# Mutating a minibinder against an anti-sigma-factor

The target is an anti-sigma-factor from Gammaproteobacteria.

Target sequence, possibly a single domain: MDIKRTITECGDLIVKLNGDFDALSVAEIRPDFEAITAEVQQQIILDLRQVGFIDSSGIGAIVFLYKRLKAEGRGLELTGARGQPKQLLELLRIHQVISIR

Starting binder: SEDDEEIRRLLRRLEEAADRFERWLENGGDDEEALVAIFREAGAIFRQFYKRRIERDPRFQRIEERDFRVFQEILQRMLEDDELAELVYNVV

Modelled complex:
Amino acid sequence: MDIKRTITECGDLIVKLNGDFDALSVAEIRPDFEAITAEVQQQIILDLRQVGFIDSSGIGAIVFLYKRLKAEGRGLELTGARGQPKQLLELLRIHQVISIR
Amino acid sequence: SEDDEEIRRLLRRLEEAADRFERWLENGGDDEEALVAIFREAGAIFRQFYKRRIERDPRFQRIEERDFRVFQEILQRMLEDDELAELVYNVV
Repeated sequence: MDIKRTITECGDLIVKLNGDFDALSVAEIRPDFEAITAEVQQQIILDLRQVGFIDSSGIGAIVFLYKRLKAEGRGLELTGARGQPKQLLELLRIHQVISIR
Repeated sequence: SEDDEEIRRLLRRLEEAADRFERWLENGGDDEEALVAIFREAGAIFRQFYKRRIERDPRFQRIEERDFRVFQEILQRMLEDDELAELVYNVV
């Protein structure tokens, strides 16, 4: 799992994930997610365009990140999901809780 | 064939997980460790479906919202319960 960060002109943080989002990759990126929760950007955009597969561990990590950010008044948005990740997010009704574009 | 047997085995396991979830609800829906265990089993089954591209199999169309209800339930509970969210996030 590769992770890439970009700060937009508005100060938002775009976090691009590349690869499968499963138990192994969650363990690898957990320090990055913890670092994101400690940063100052008010809006985090998690770009899933290059994520080919997501499982329960990946969903758990997304919900955890959302809850940590929300506790600080910060927001999380998911973008770019397609294929299996898009199907799973739709089945779980994630859009009712976490913004999805 | 071996592929057909594997698909049938996965579908049977998924039905069993959904049955466990329904019984969990009937028993009061209070045992969070049991809910996490059911969630993991269902997740492992879906991982095998998607990694094996079984979702293109016509038999996959029989997977219904009933089979995903455990995921929806645990998600809703994680949003309301910080301890459960930590349990799901940190569990191997």

Nothing here is measured: every structure and outcome is a computed prediction.

## V36A and N90R

The V36A/N90R variant makes a stronger predicted interaction than the starting design. Binder position 36, in helix 2, has no lasting target contact as valine or alanine, and position 90, in helix 4, only grazes target Arg30 before and after.

Elsewhere, binder Phe39 gains a backbone hydrogen bond to target Ser56, and binder Phe46 settles against target Asp55 and Leu88. Helix 2 may be seated better, though neither mutation can be credited alone. This variant becomes the current lead.

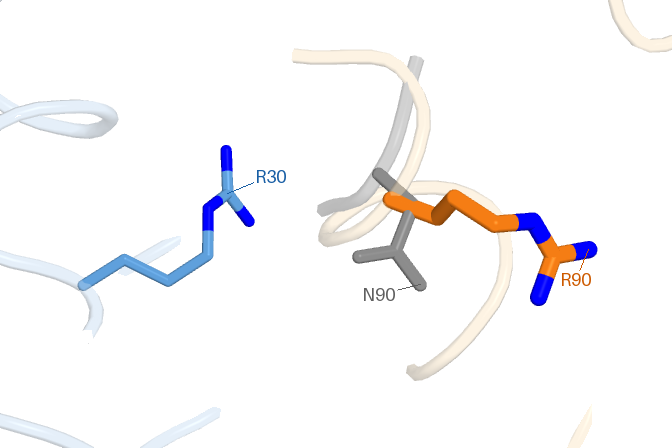
N90R beside target Arg30, with the old side chain gray, the new one orange and the target blue. The close-ups each come from a single predicted structure, whose polar contacts are dashed; the text follows the consensus of the predictions, so the two can differ.

## F46A

Introduce F46A and you get a decline in predicted binding. In helix 2, the binder's Phe46 lies against target Asp55, Ser56 and Leu88, whereas alanine merely brushes target Phe53. A methyl group probably cannot cover the surface that the ring buries, so Phe46 stays.

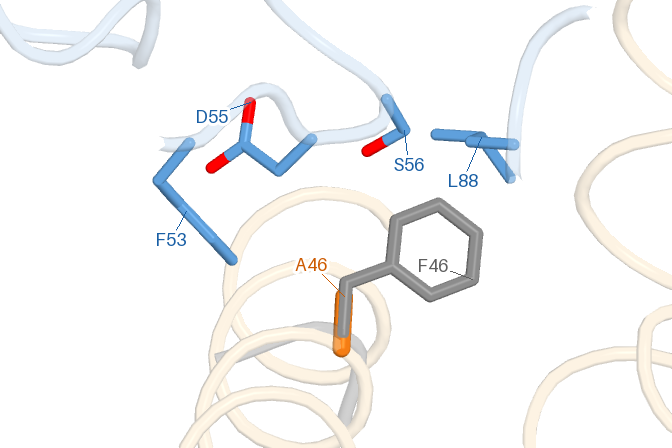
F46A with target Phe53, Asp55, Ser56 and Leu88.

## L79R and A85R

Following L79R and A85R, modelled binding is sharply reduced. Binder Leu79, in helix 3, rests on target Tyr66 and Val97, and its backbone hydrogen-bonds to target Lys67. Binder Ala85, in helix 4, sits against that same lysine.

The variant has no reliable pose and is dropped. Two long, positive side chains near a lysine could cause crowding and repulsion, but their effects are not separated.

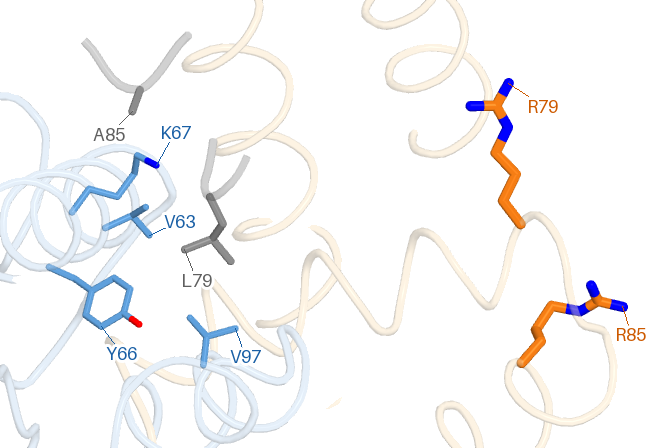
L79R and A85R overlaid on the earlier pose, with target Tyr66, Lys67 and Val97.

## Y89Q

The Y89Q variant is expected to lose much of its affinity. Binder Tyr89, in helix 4, nestles against target Arg30, Ala61 and Phe64, with a backbone hydrogen bond to the arginine. With glutamine, the binder cannot be placed with confidence. This patch likely needs a broad ring more than a flexible amide, and the tyrosine is kept.

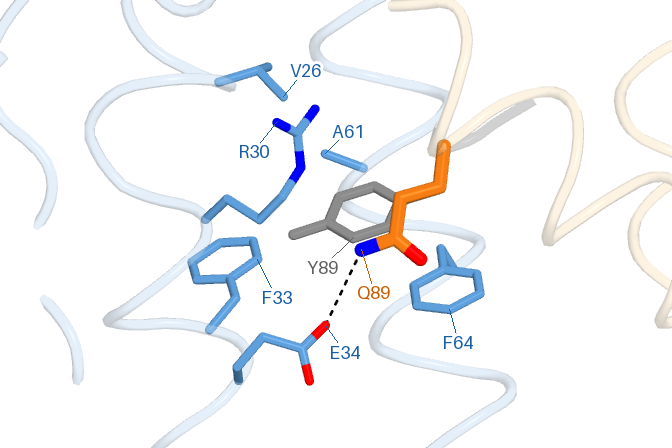
Y89Q with target Arg30, Ala61, Phe64 and their neighbours.

## M78W

The modelled interaction of the M78W variant is far weaker than the current lead's. Binder Met78, in helix 3, fits against target Gly60 and Val63 while its backbone hydrogen-bonds to target Lys67. Tryptophan yields no convincing complex and is rejected. Methionine can bend into tight spaces between helices, where a rigid indole probably lacks room.

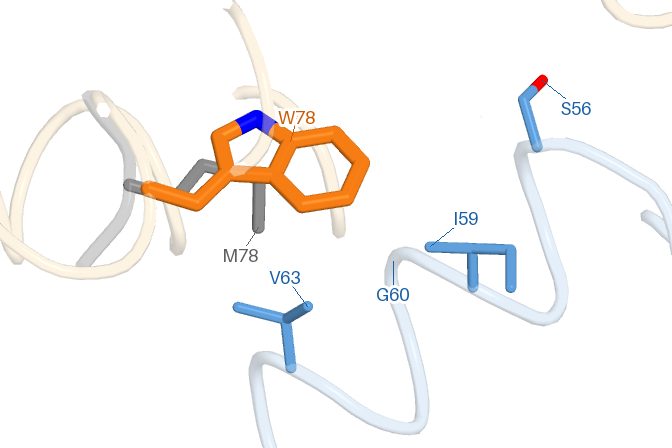
M78W with target Ser56, Ile59, Gly60 and Val63.

## L75R

Put in L75R and predicted binding falls steeply. Leu75, in binder helix 3, contacts target Ile94, while the arginine variant finds no dependable pose. The likely cost is pushing a charge against a nonpolar surface, so leucine remains.

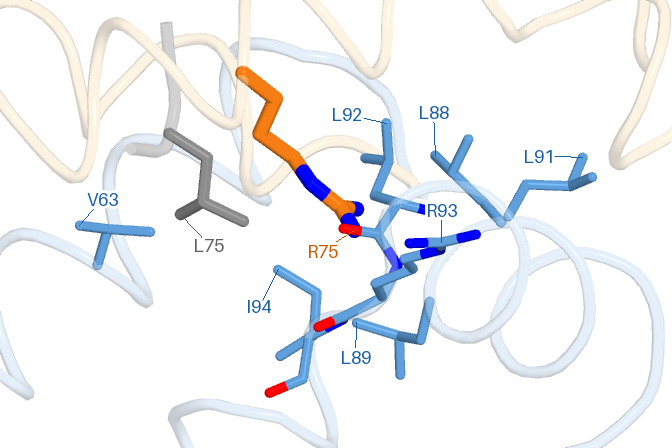
L75R overlaid on the earlier pose, with target residues including Val63, Leu92 and Ile94.

## F39E

After F39E, computed binding is greatly reduced. Binder Phe39, in helix 2, leans on target Ser56 and makes a backbone hydrogen bond to it. Glutamate leaves the binding mode uncertain and is not kept. It could in principle make the same backbone bond, so the lost ring or added charge is the likelier cause.

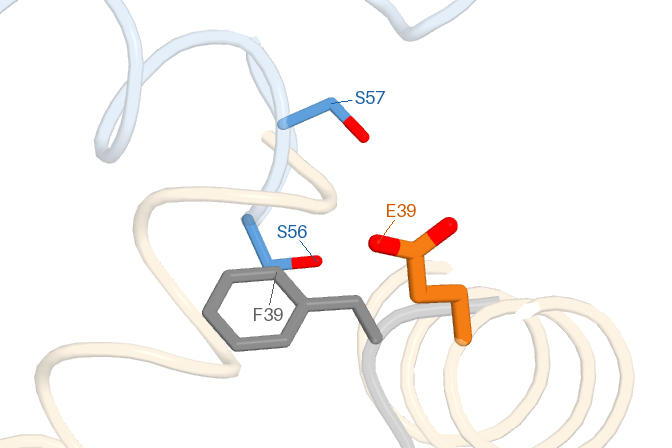
F39E overlaid on the earlier pose, with target Ser56 and Ser57.

## R47E

The R47E variant is predicted to lose a great deal of affinity. From helix 2, binder Arg47 forms salt bridges with target Asp20 and Asp22 and lies against target Phe53. Reversing its charge presumably turns attraction to those aspartates into repulsion. No trustworthy pose emerges, and the arginine stays.

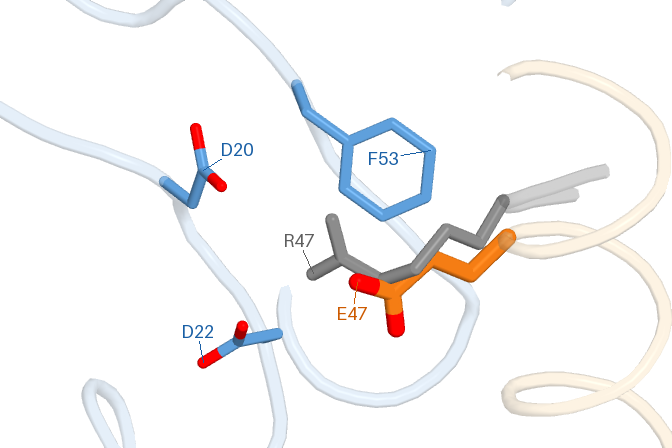
R47E with target Asp20, Asp22 and Phe53.

## R53W and L79I

With R53W and L79I, the predicted interaction loses strength against the current lead. At binder loop position 53, tryptophan hydrogen-bonds to target Gln87 as arginine does, and adds packing against target Gly83 and Gln84. Binder Ile79 retains leucine's contacts with target Lys67 and Val97 but loses Tyr66.

Binder Phe39 also loses its hydrogen bond to target Ser56, and binder Phe46 leaves target Leu88. The losses may outweigh the gains, though either mutation could be responsible. Neither is carried forward.

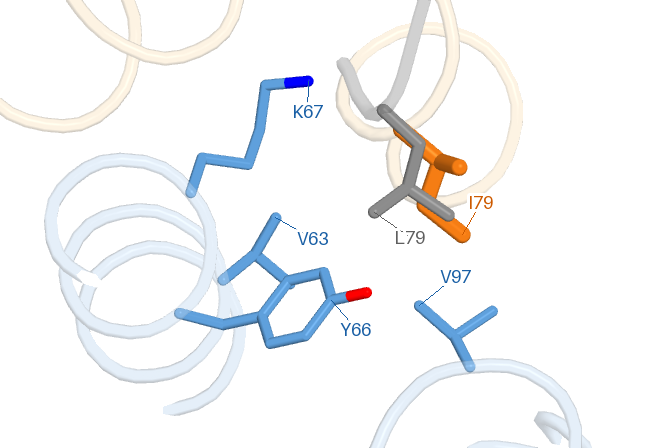
L79I with target Val63, Tyr66, Lys67 and Val97.

## E64K and Q72R

Combine E64K with Q72R and you get an improvement in modelled binding. Both lie in binder helix 3. Lys64 packs against target Leu91, which glutamate hardly reaches. Binder Arg72 preserves glutamine's hydrogen bond to the target Leu91 backbone and its contact with target Leu92, and adds packing against target Arg93.

The long side chains may bury enough surface to offset having two arginines close together. Both mutations enter the current lead, their separate contributions unknown.

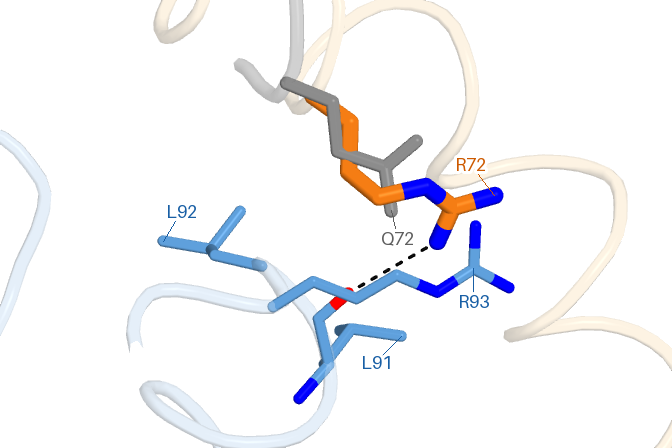
Q72R with target Leu91, Leu92 and Arg93.

## E32A

Following E32A, predicted binding is greatly enhanced. Binder position 32, in helix 2, makes no persistent target contact with either side chain, so the effect appears indirect.

Further along the helix, Phe39 picks up target Ile59, and binder Phe46 trades target Phe53, Asp55 and Ser56 for Gln87 and Leu91. Alanine favors helices and might help these rings settle, but the contacts do not show why they shift. E32A joins the current lead.

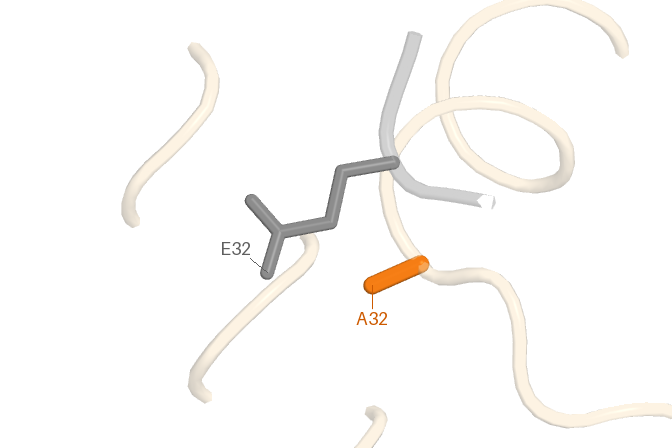
E32A with the old binder overlaid on the new pose and no target residue near enough to draw.

## R72F and E86V

The R72F/E86V variant is expected to have far lower affinity. Phenylalanine lacks the side-chain donor that binder Arg72 offers the backbone of target Leu91. In helix 4, binder Glu86 rests on target Phe64 and forms a salt bridge with target Arg68, which valine cannot make. Either loss could matter, and there is no credible pose to inspect. Both mutations are discarded.

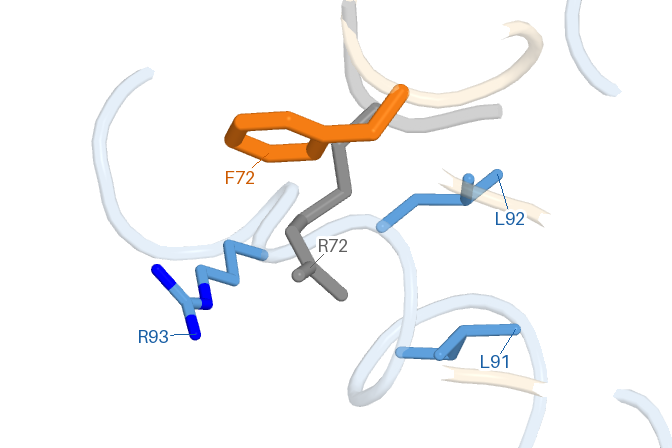
R72F with target Leu91, Leu92 and Arg93.

## D81S

The D81S variant's computed interaction is much weaker than the current lead's. This binder loop position only skims target Lys67 as aspartate or serine, and neighbouring binder Asp82 even gains packing against that lysine.

The contacts do not explain the drop. Asp81 might stabilize the turn into helix 4 or supply useful negative charge near the lysine, and it is retained.

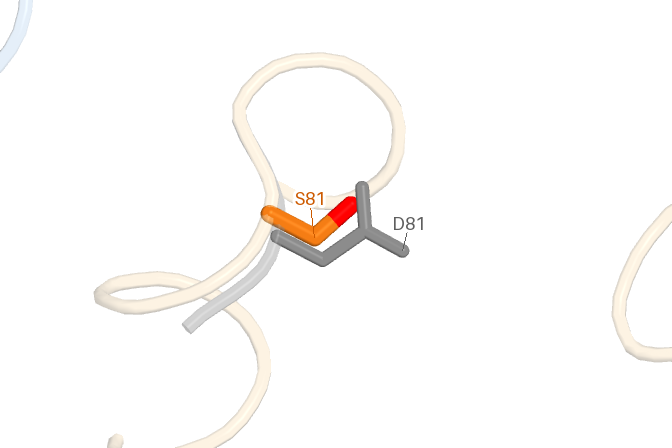
D81S, with no target residue close enough to show.

## V92S

Introduce V92S and predicted binding improves. The binder's last residue goes from touching target Ala23, Val26 and Ser57 to touching Ser57 alone, so packing does not account for the gain. A small polar residue may simply suit the chain end better. V92S is added to the current lead.

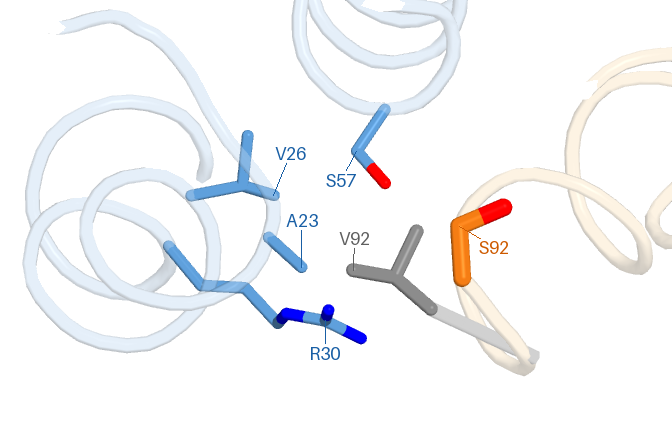
V92S with target Ala23, Val26, Arg30 and Ser57.

## Y50F and D81S

After Y50F and D81S together, modelled binding is much reduced. Binder Tyr50, in helix 2, covers target Gly83, Gln84 and Gln87 and hydrogen-bonds to the Gln84 backbone. Phenylalanine loses that bond and the glycine contact, while binder position 81 again just brushes target Lys67. D81S is very costly alone and could explain this result. The pair is set aside.

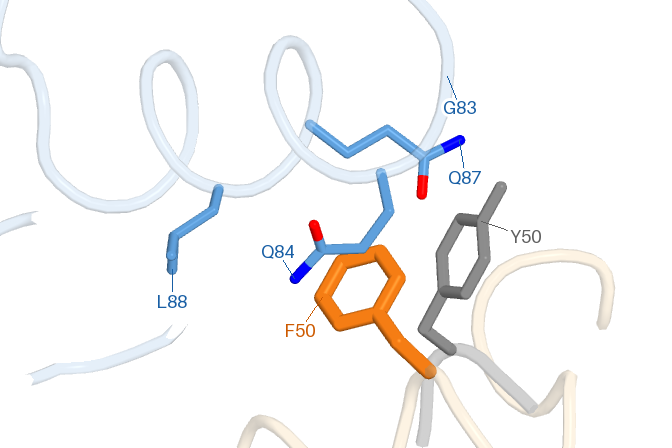
Y50F with target Gly83, Gln84, Gln87 and Leu88.

## Y50F

The Y50F variant is predicted to keep about the affinity of the current lead. The ring still meets target Gln84 and Gln87, without the hydrogen bond or the target Gly83 contact. Binder Leu79 and Tyr89 also lose target Tyr66 and Val26, respectively.

The hydroxyl thus looks dispensable, which points to D81S as the problem in the previous pair. With no clear gain, Tyr50 stays.

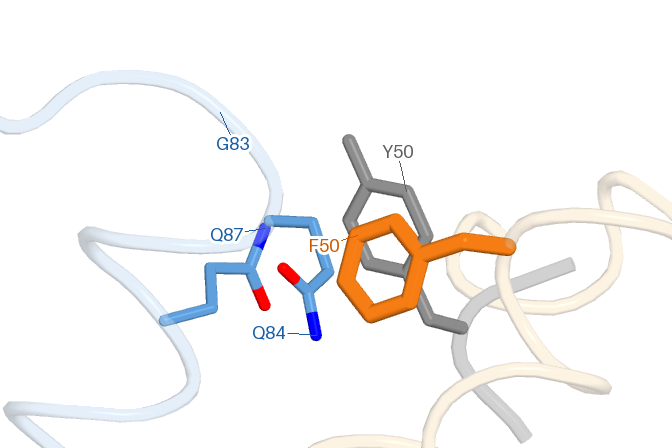
Y50F with target Gly83, Gln84 and Gln87.

## F46G and Y50F

The predicted interaction of the F46G/Y50F variant is far weaker. Binder Phe46 spans target Gln84, Gln87, Leu88 and Leu91, whereas glycine scarcely reaches target Phe53. Binder Phe50 now lies against target Phe53 and Gln84, and binder Phe71 and Arg72 both lose packing against target Leu91.

Since Y50F alone is roughly neutral, F46G is the probable cause, in line with F46A. Glycine removes the ring and may also loosen helix 2. The current lead is unchanged.

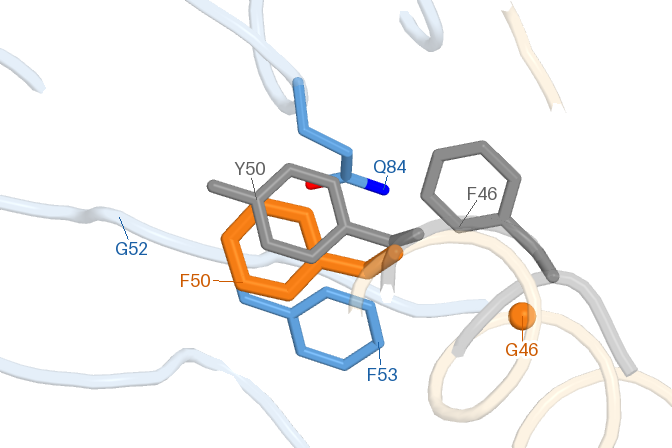
F46G and Y50F with the old binder overlaid on the new pose, near target Gly52, Phe53 and Gln84.

## R90P

Make the R90P mutation and computed binding drops sharply. Binder Arg90 sits near the like charge of target Arg68, hardly a contact worth protecting, yet proline leaves no well-defined complex. Lacking a backbone amide hydrogen, proline probably disrupts helix 4 right beside binder Tyr89. Arg90 is kept.

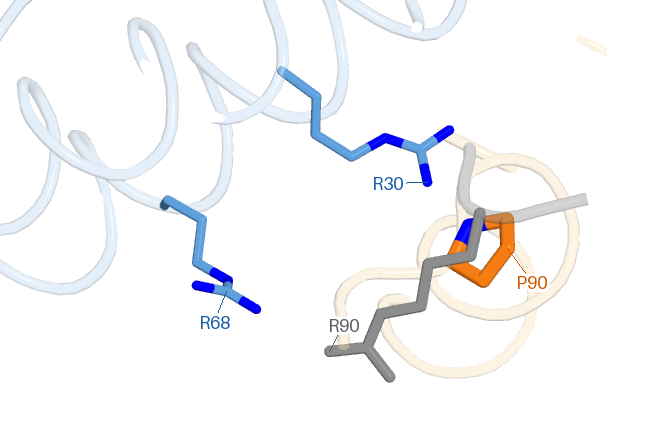
R90P with target Arg30 and Arg68.

## F39Y and E86D

Following F39Y and E86D, predicted binding is greatly reduced. Binder Tyr39 stays against target Ser56 and hydrogen-bonds to its backbone, but loses target Ile59. The shorter binder Asp86 gives up the salt bridge to target Arg68 and only grazes target Phe64.

Elsewhere, binder Arg47 gains a salt bridge to target Asp22, binder Tyr50 swaps target Gly83 for Phe53, and binder Phe46 loses target Gln87 and Leu91. The new contacts apparently fail to repay the losses. Neither mutation is isolated, and neither is kept.

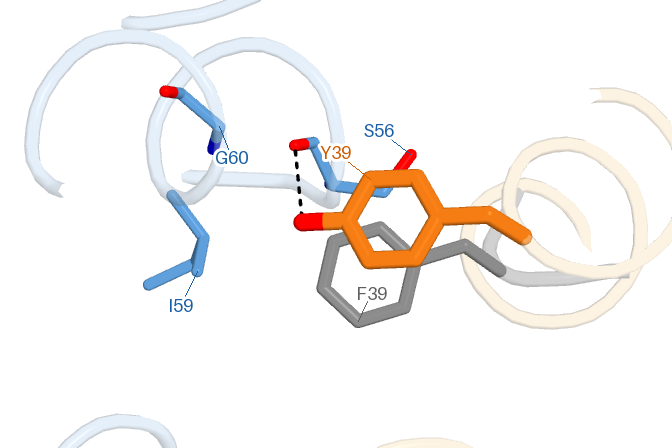
F39Y with target Ser56, Ile59 and Gly60.

## The final design

The best design is the V92S variant, which also carries E32A, V36A, E64K, Q72R and N90R. It is predicted to bind far better than the start, with a confidently modelled interface.

Final sequence: SEDDEEIRRLLRRLEEAADRFERWLENGGDDAEALAAIFREAGAIFRQFYKRRIERDPRFQRIKERDFRVFREILQRMLEDDELAELVYRVS

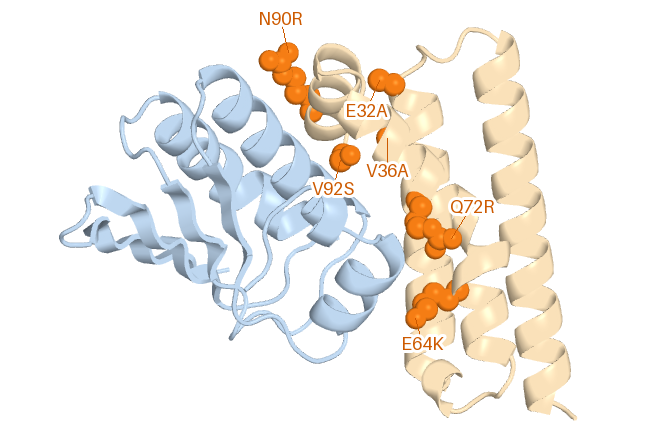
The whole final complex, with the target pale blue, the binder pale orange and side chains changed from the start as orange spheres.

## What this target wants from a binder

The predictions favor aromatic rings at three binder positions: Phe39 against target Ser56 and Ile59, Phe46 around target Leu88 and Leu91, and Tyr89 against target Arg30, Ala61 and Phe64. Binder position 50 accepts tyrosine or phenylalanine. In helix 3, they favor nonpolar Leu75, Met78 and Leu79, with the leucines covering target Tyr66, Leu92, Ile94 and Val97.

Around this core, the favored binder has Arg47 by target Phe53 and the nearby aspartates, and long Lys64 and Arg72 side chains on target Leu91. Its Glu65, Asp82 and Glu86 pair with target Arg93, Lys67 and Arg68, respectively. Binder Ala32, Asp81 and Ser92 are also preferred despite little or no target contact.

The predictions argue against removing the binder's key rings, putting charge at 39 or 75, reversing it at 47, placing tryptophan at 78 or introducing proline at 90. Even conservative swaps deserve caution, since F39Y and E86D together carry a large predicted cost.